Designing a minibinder for a DUF2384 domain-containing protein

The target is a DUF2384 domain-containing protein from Rhodoferax sp.

Target sequence: MPVTASVPTTQPDPGIVLAKATLKAATLLGFTGTVLGKVIGLSEASISRIGMGGRPLQPHTKEGELAALLVRTFSALDAMVGNDPQCRLAWLTSHNKALNGTPKDLMQTVQGLVLVTGYLDSMRTKI

Starting binder: MDAAFTALFLIYMEFLYAYLDAVEDDEADEDLSEEEKRRRREYYRRRADEYQRLYEEYRRRAAA

Here is the predicted structure of the unmutated complex.
Amino acid sequence: MPVTASVPTTQPDPGIVLAKATLKAATLLGFTGTVLGKVIGLSEASISRIGMGGRPLQPHTKEGELAALLVRTFSALDAMVGNDPQCRLAWLTSHNKALNGTPKDLMQTVQGLVLVTGYLDSMRTKI
Amino acid sequence: MDAAFTALFLIYMEFLYAYLDAVEDDEADEDLSEEEKRRRREYYRRRADEYQRLYEEYRRRAAA
């Protein structure tokens, strides 16, 4: 049975792989295409194209870097709440005193996304 | 695009996507214990974090 069916010599397109991970993370966060577009700096039409496989999300672009931050934010949040979708949603949609804002709203700006990611990363090192 | 950068990024993404899949599957799966689910998620997340650090270190050195 062949076991080397193409992968070693034809690497996946990093832009397609990042796009798939970004969409899955957005789904797990409960983000609409509108919200995701605001987080990573793309129009709803571009998000729709990404979802249909018609556009990659290249890692070296501003949008690709923001998408990588979004995925990192999910990982940190899930680590904090222990795979609890209701707690994840409640945290995102509730006012956070330390952040002085609602995390979901903050994440829709570049500065806010960085702030939220940094906050969650710091929480992972505190018990 | 630099081949070393691409390779590190793709390994990072492989583990990250496995983590995302495990989170989604664990939310739906009632057969595994919570401890088994947590161990699987933590394994994939830890491996993803390791390669994320390597990928970012490589990128930073290439920019210097």
């Amino acid at each position: 049975m062949p076991v080397t069916a193409s992968v070693p010599t034809t690497q996946p397109d990093p832009g397609i792989v990042l796009a798939k991970a970004t969409l899955k993370a957005a789904t797990l966060l409960g983000f609409t295409g509108t919200v995701l577009g605001k987080v990573i700096g793309l129009s709803e039409a571009s998000i729709s194209r990404i979802g249909m496989g018609g556009r990659p999300l290249q890692p070296h672009t501003k949008e690709g870097e923001l998408a990588a931050l979004l995925v990192r934010t999910f990982s940190a949040l899930d680590a904090m709440v222990g795979n609890d979708p209701q707690c994840r949603l409640a945290w995102l949609t509730s006012h956070n005193k330390a952040l002085n804002g609602t995390p979901k709203d903050l994440m829709q700006t570049v500065q806010g996304l960085v702030l939220v990611t940094g906050y969650l990363d710091s929480m992972r090192t505190k018990i | 695009m630099d081949a070393a950068f691409t390779a590190l990024f793709l390994i990072y993404m492989e583990f990250l996507y496995a983590y995302l899949d495990a989170v989604e599957d664990d939310e739906a799966d009632e057969d595994l214990s919570e401890e088994e689910k947590r161990r699987r998620r933590e394994y994939y997340r830890r491996r993803a974090d390791e390669y994320q650090r390597l990928y970012e270190e490589y990128r930073r050195r290439a920019a210097a």

Every structure and binding effect described here was predicted by computation, not measured.

Round 1. With M13→Q, Y17→D and E24→M, the binder was predicted to bind worse than the starting design. In its first helix, M13 had lain against target V17 and L18, and glutamine kept only V17. Y17 had covered target K20, A21 and K24, whereas aspartate made only a salt bridge to K24. M24 gave up its own bridge to that lysine and instead rested on target K24, T27 and L28. Polar groups at 13 and 17 probably covered this largely nonpolar surface less well, and the starting design remained the current lead.

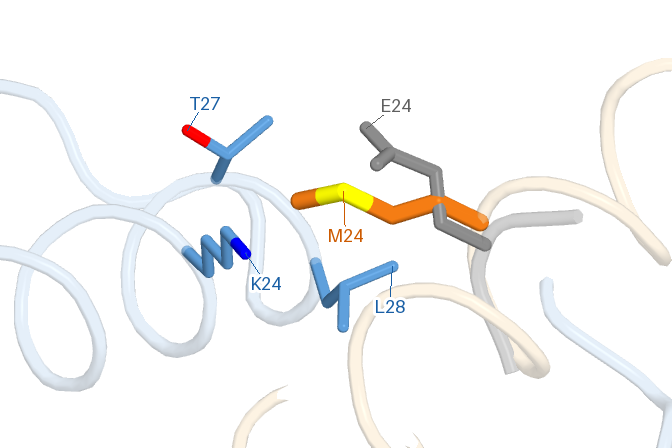
Binder E24→M beside target K24, T27 and L28, with the old side chain in gray, the new one in orange and target residues in blue. These views use one predicted model apiece and draw its polar contacts as dashes; some don't hold up in repeat predictions, and the text doesn't count them.

Round 2. L16→Y and Y17→L gave a better predicted binder, which became the current lead. L16 had touched target V71, and the larger tyrosine also reached R72 and S75. L17 preserved the old contacts with target K20, A21 and K24, while binder M13 gained target A21, A68 and V71. Fuller packing around the middle of the first helix may explain the improvement, though neither substitution was tested alone.

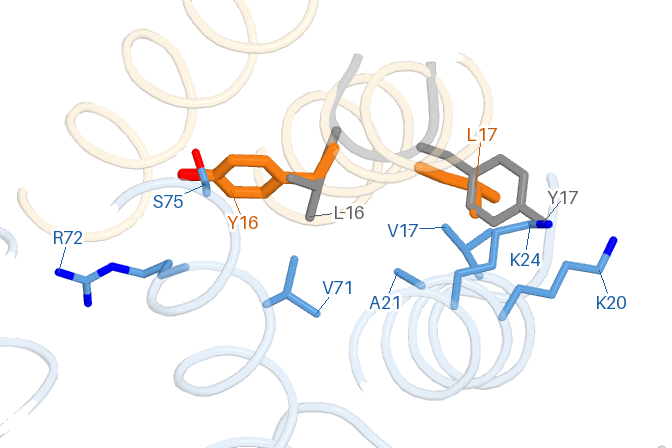
Binder L16→Y and Y17→L with target V17, K20, A21, K24, V71, R72 and S75.

Round 3. E30→S, D49→E and Y51→W made the design more likely to bind, by the model, and all were carried forward. Neither binder position 30, in the loop, nor 51, in the second helix, had a steady target contact before or after. The longer E49 kept the salt bridge to target R124, and binder Y16 lost contact with target R72. These contacts did not explain the gain.

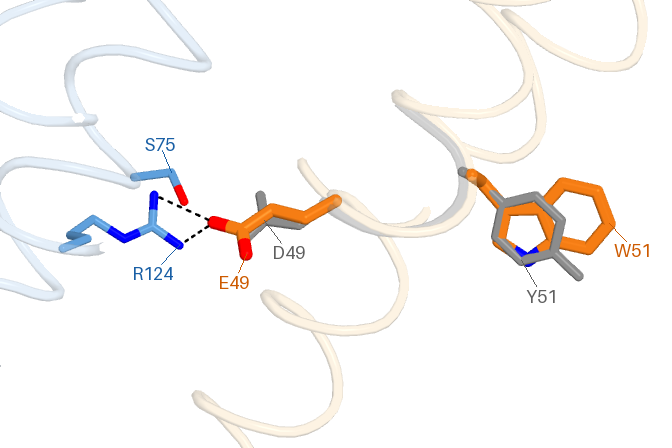
Binder D49→E and Y51→W with target S75 and R124.

Round 4. The variant with Y12→M and D21→E was predicted to bind far worse than the current lead. Y12 had only grazed target A68, and methionine touched target P59 instead. E21 lost the aspartate's packing and salt bridge with target K24. The whole binder shifted, pulling its F9 off target P14 and its L10 off P12 and P14. The tyrosine may have helped position the first helix despite its slight contact.

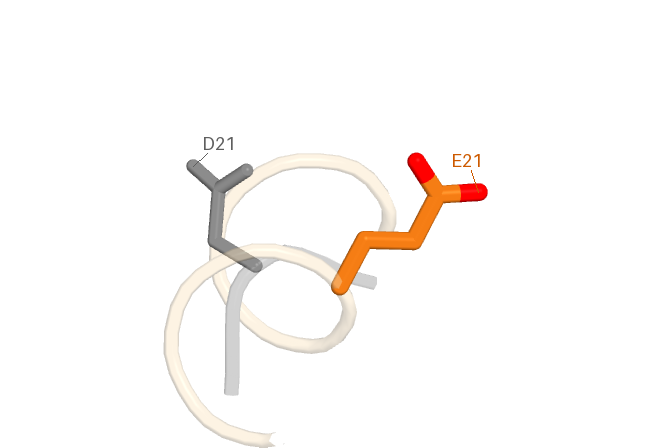
Binder D21→E, with the old binder laid onto the new pose and no target residue near enough to draw.

Round 5. R45→M and E49→R left predicted binding about the same, so the current lead stayed. In the second helix, M45 kept target S75, lost A79 and removed a positive charge from beside target R124. R49 traded the salt bridge to R124 for one to target D121 and hydrogen-bonded to S75, but brought its own charge close to target R72 and R124. The gains and losses may have cancelled.

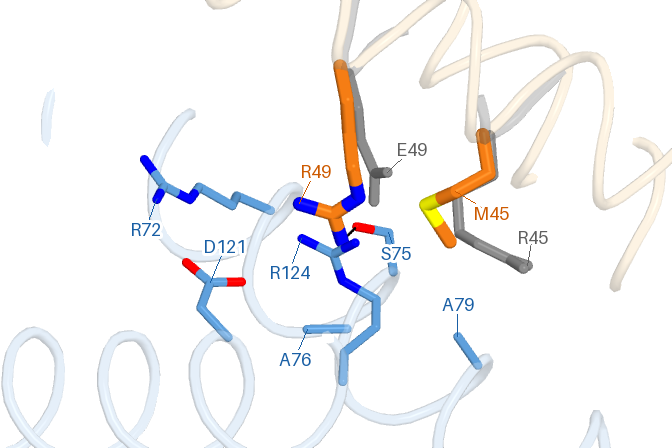
Binder R45→M and E49→R with target R72, S75, A79, D121 and R124.

Round 6. Y19→F, V23→I and R41→G produced a poorer predicted binder. F19 still sat against target F74, S75 and D78, but lacked the hydroxyl that had hydrogen-bonded to D78. I23 added target N83 to its contacts with L28 and F74, while G41 lost N83. Binder R45 formed a salt bridge to target D78. The missing hydrogen bond, or a flexible glycine within the second helix, could have outweighed the new contacts.

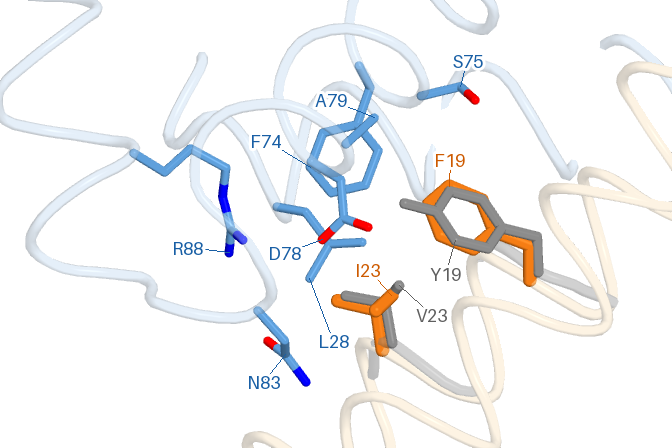
Binder Y19→F and V23→I with target L28, F74, S75, D78 and N83.

Round 7. After M1→H, F9→V and V23→Y, the design was much less likely to bind, by the model. H1 only brushed target H60, where methionine had packed. F9 had spanned target P14, L18 and P59, and the small valine retained just P59. Y23 gained hydrogen bonds to target D78 and R88, but binder M13 lost target V17 and A21, and binder E27 came off target P85. The new polar bonds apparently could not make up for the lost nonpolar packing.

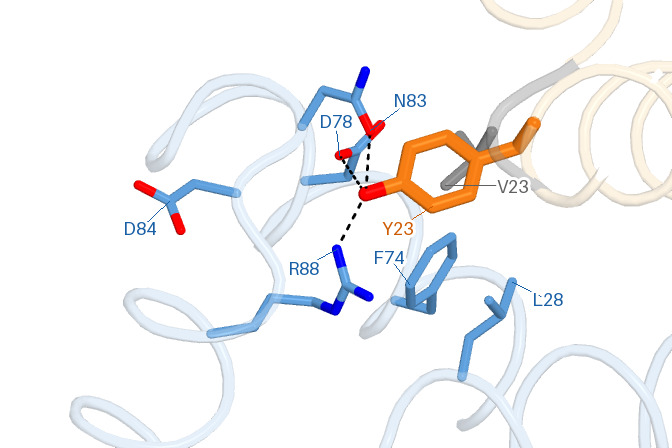
Binder V23→Y with target L28, F74, D78, N83 and R88.

Round 8. M13→W with R59→I was predicted to bind far worse. Tryptophan kept target L18, A21 and A68 but exchanged V17 for V71. Nearby, binder E14, Y16 and D21 lost packing against target V17, S75 and K24, respectively, suggesting that the rigid ring fitted less easily than a flexible methionine. Near the end of the second helix, I59 also gave up the salt bridge to target E65.

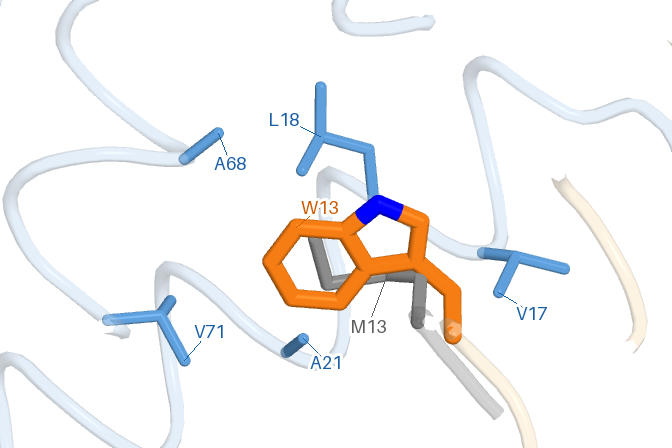
Binder M13→W among target V17, L18, A21, A68 and V71.

Round 9. Y16→L and L20→V made a poorer predicted binder. L16 held target V71 but no longer reached S75. L20 had nestled among target A21, K24, A25 and F74, and the shorter valine missed both alanines. Binder M13 also lost target A21. Small target residues leave room for a binder side chain to fill, and these smaller replacements probably left gaps.

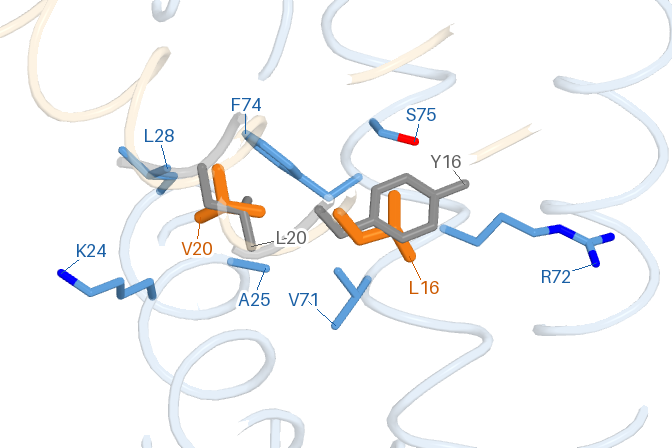
Binder Y16→L and L20→V with target K24, A25, V71, F74 and S75.

Round 10. With L10→F, D21→E and R45→L, the design was about as likely to bind, by the model, and the current lead was retained. F10 added target D13 to the leucine's contacts with P12, P14 and V17. E21 lost the salt bridge to target K24, and L45 only skimmed target S75, A79 and R124. Either these changes offset one another or each mattered little.

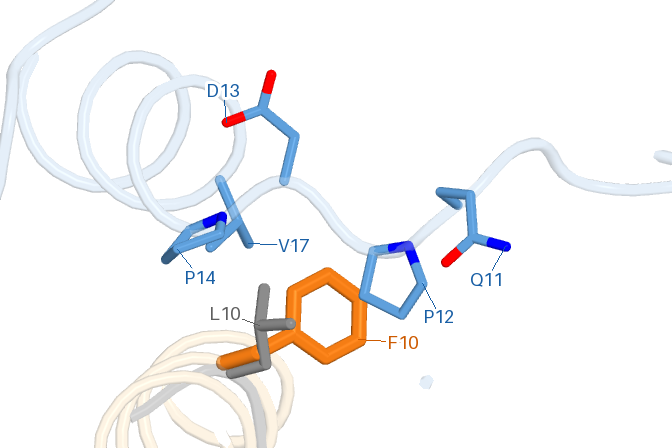
Binder L10→F with target Q11, P12, D13, P14 and V17.

Round 11. The combination of E14→L and Y16→L was predicted to bind much worse. L14 kept target V17 and added P12. L16 again lost target S75, as did binder R45, and binder E27 moved close to the similarly charged target D78. Both variants that returned position 16 to leucine had now fallen behind, pointing to a role for the tyrosine, although the contacts did not explain the size of this drop.

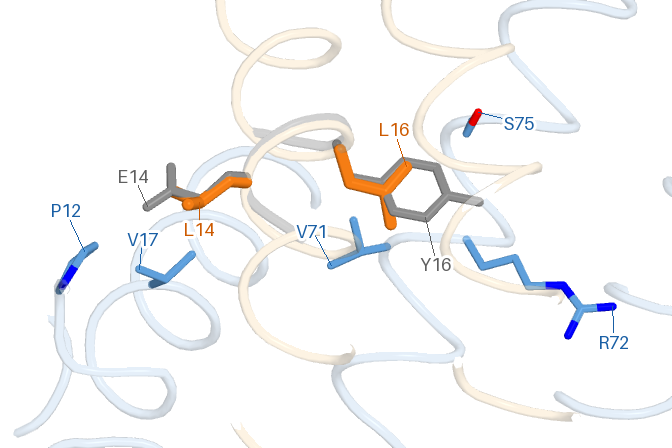
Binder E14→L and Y16→L with target P12, V17, V71, R72 and S75.

Round 12. E14→W and E27→Y left the design less likely to bind, by the model. W14 touched target P12 in place of V17. At the far end of the first helix, E27 had rested on target P85 and formed a salt bridge with R88, and tyrosine exchanged both for contact with target L28. Losing the charge pair was a plausible cost, though replacing the glutamate at 14 may also have hurt.

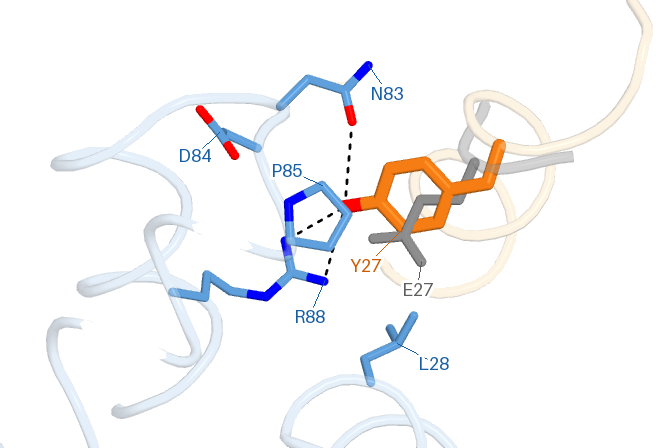
Binder E27→Y with target L28, P85 and R88.

Round 13. L10→M, E24→M and R59→K were predicted to bind about as well as the current lead, which stayed in place. M10 kept the leucine's contacts and added target D13. M24 again swapped its salt bridge for packing on target K24, T27 and L28, and K59 lost the bridge to target E65. Neither bridge seemed essential, which cast more suspicion on the substitutions at 13 and 17 in round 1 and at 13 in round 8.

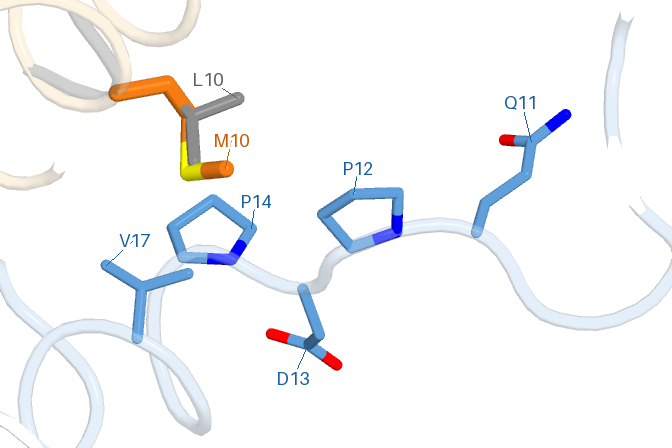
Binder L10→M with target Q11, P12, D13, P14 and V17.

Round 14. Y12→V and Y16→S yielded a far poorer predicted binder. V12 had no steady target contact, and the small, polar S16 lost target S75 and scarcely reached V71. Between them, binder M13 lost target A21 and A68. Removing both rings probably undermined the packing in the middle of the interface, consistent with the earlier results at these positions.

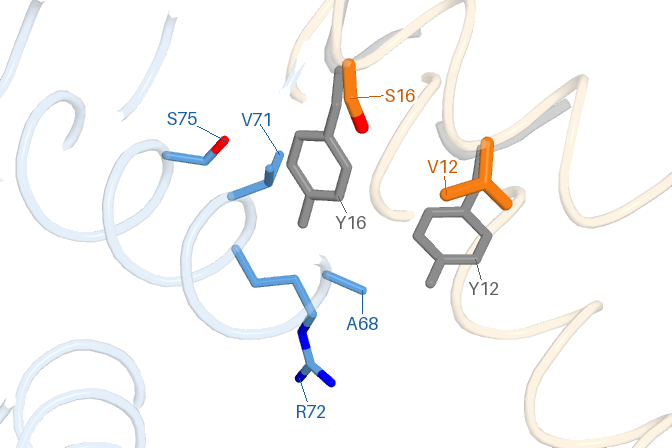
Binder Y12→V and Y16→S with target A68, V71, R72 and S75.

Round 15. With E24→K and D26→N, the design was far less likely to bind, by the model. It could not be placed on the target with confidence, so its contacts were unknown. Binder E24 had paired with target K24, while binder D26 had only grazed target N83. Since neutral methionine had been tolerated at 24 in round 13, repulsion between the two lysines was a likelier cause than loss of the bridge alone.

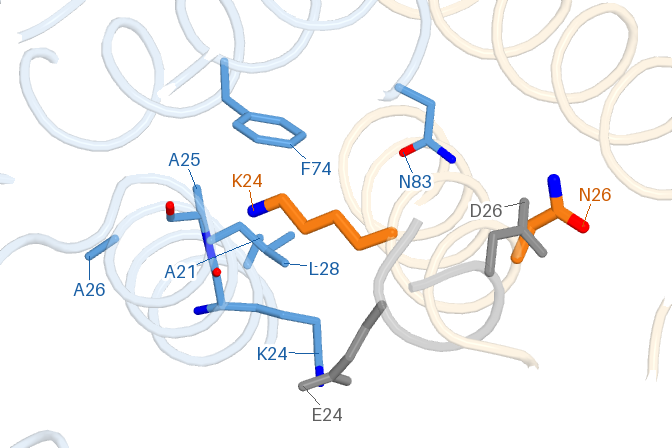
Binder E24→K and D26→N laid onto the earlier design's pose, near target K24, L28, F74 and N83.

Round 16. The design carrying L20→F and E49→D was predicted to bind worse. F20 kept the leucine's contacts and added target L28 and V71, but binder D21 lost its packing on target K24, and binder R45 lost target S75. D49 retained the salt bridge to target R124 and hydrogen-bonded to S75. The ring may have crowded its site, or shortening 49 may have undone part of the gain from round 3.

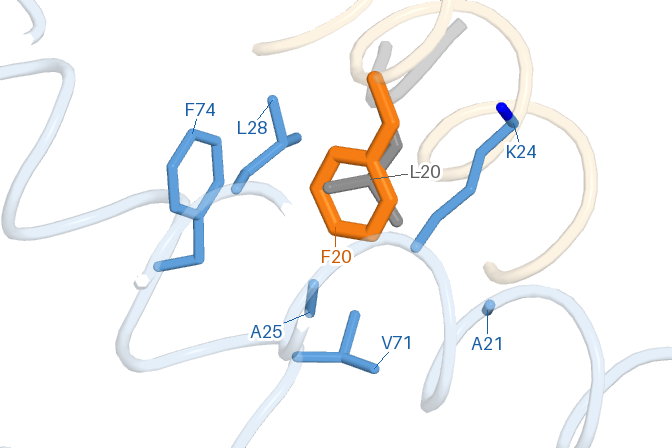
Binder L20→F among target A21, K24, A25, L28, V71 and F74.

Round 17. Q52→E and R59→Q made no clear difference to predicted binding and were not kept. E52 turned a glancing contact with target R72 into a salt bridge, while Q59 lost the bridge to target E65. Exchanging one charge pair for another along the second helix appeared to be an even trade.

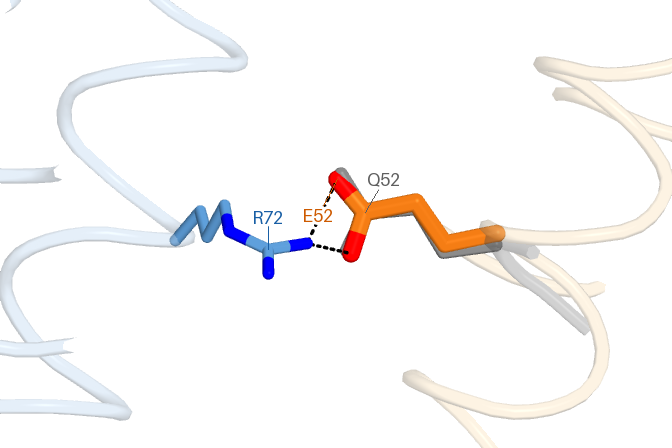
Binder Q52→E beside target R72.

Round 18. F5→A with D21→E was predicted to bind better and became the current lead. F5 had made only slight contact with target H60, and alanine made no steady contact, while binder M1 gained target P59. E21 still lay against target K24 but without the salt bridge. Because D21→E had also appeared in a much poorer variant and an unchanged one, trimming F5 may have been what helped, but the contacts offered little explanation.

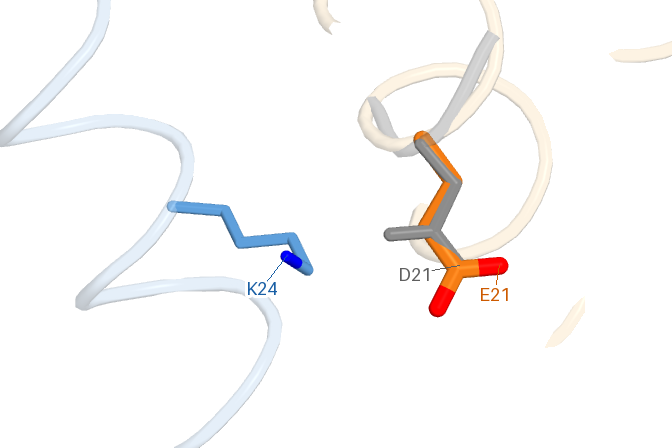
Binder D21→E beside target K24.

Round 19. L20→Q, V23→I and R45→D gave a far poorer predicted binder. No reliable placement on the target emerged. L20 had filled the site formed by target A21, K24, A25 and F74, with binder V23 alongside on target L28 and F74. Glutamine would put a polar amide into that mostly nonpolar patch, a plausible cause. Reversing the charge at 45, which had touched target S75 and A79, could also have contributed.

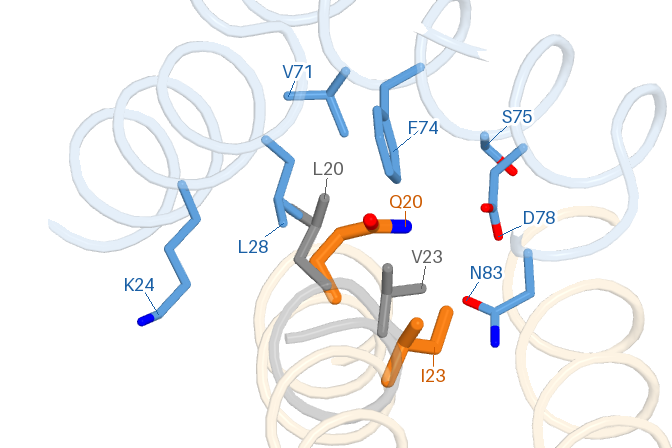
Binder L20→Q and V23→I laid onto the earlier design's pose, near target K24, L28, V71 and F74.

The best design was that of round 18, carrying F5→A, L16→Y, Y17→L, D21→E, E30→S, D49→E and Y51→W. It was predicted to bind far better than the starting design, with a confidently modelled interface.

Final binder: MDAAATALFLIYMEFYLAYLEAVEDDEADSDLSEEEKRRRREYYRRRAEEWQRLYEEYRRRAAA

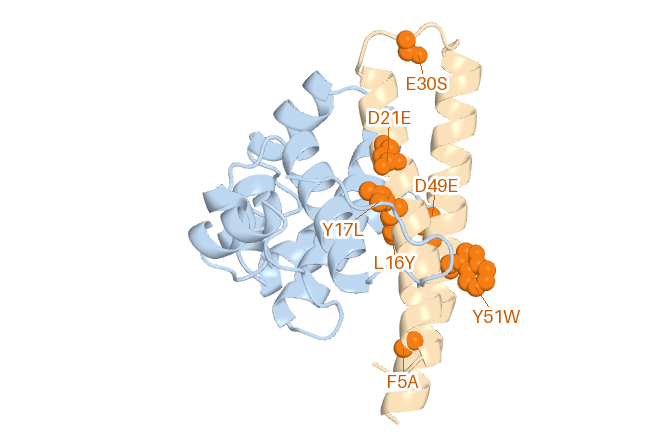
The final complex, with the target in pale blue, the binder in pale orange and side chains that differ from the start as orange spheres.

Most evidence came from combined substitutions, so preferences at single positions are inferences. The predictions favor a well-fitted hydrophobic face on the binder's first helix: an aromatic F9 over target P14, L18 and P59; a flexible M13 among target V17, L18, A21, A68 and V71; L17 across target K20, A21 and K24; and a medium-sized L20 between target A21, A25 and F74, with V23 on target L28. They also favor tyrosines at binder positions 12, 16 and 19, with Y16 reaching target V71 and S75 and Y19 hydrogen-bonding to target D78.

Around that face, the predictions favor keeping binder E14, an acidic residue at 27 for target R88, and an acidic or neutral one at 24 beside target K24. Binder position 10 accepted several large nonpolar side chains, and the second helix tolerated some rearrangement of its charges. They argue against polar residues at 13, 17 or 20, smaller side chains at 9, 12, 16 or 20, bulky rings at 13, 20 or 23, and a positive charge facing target K24.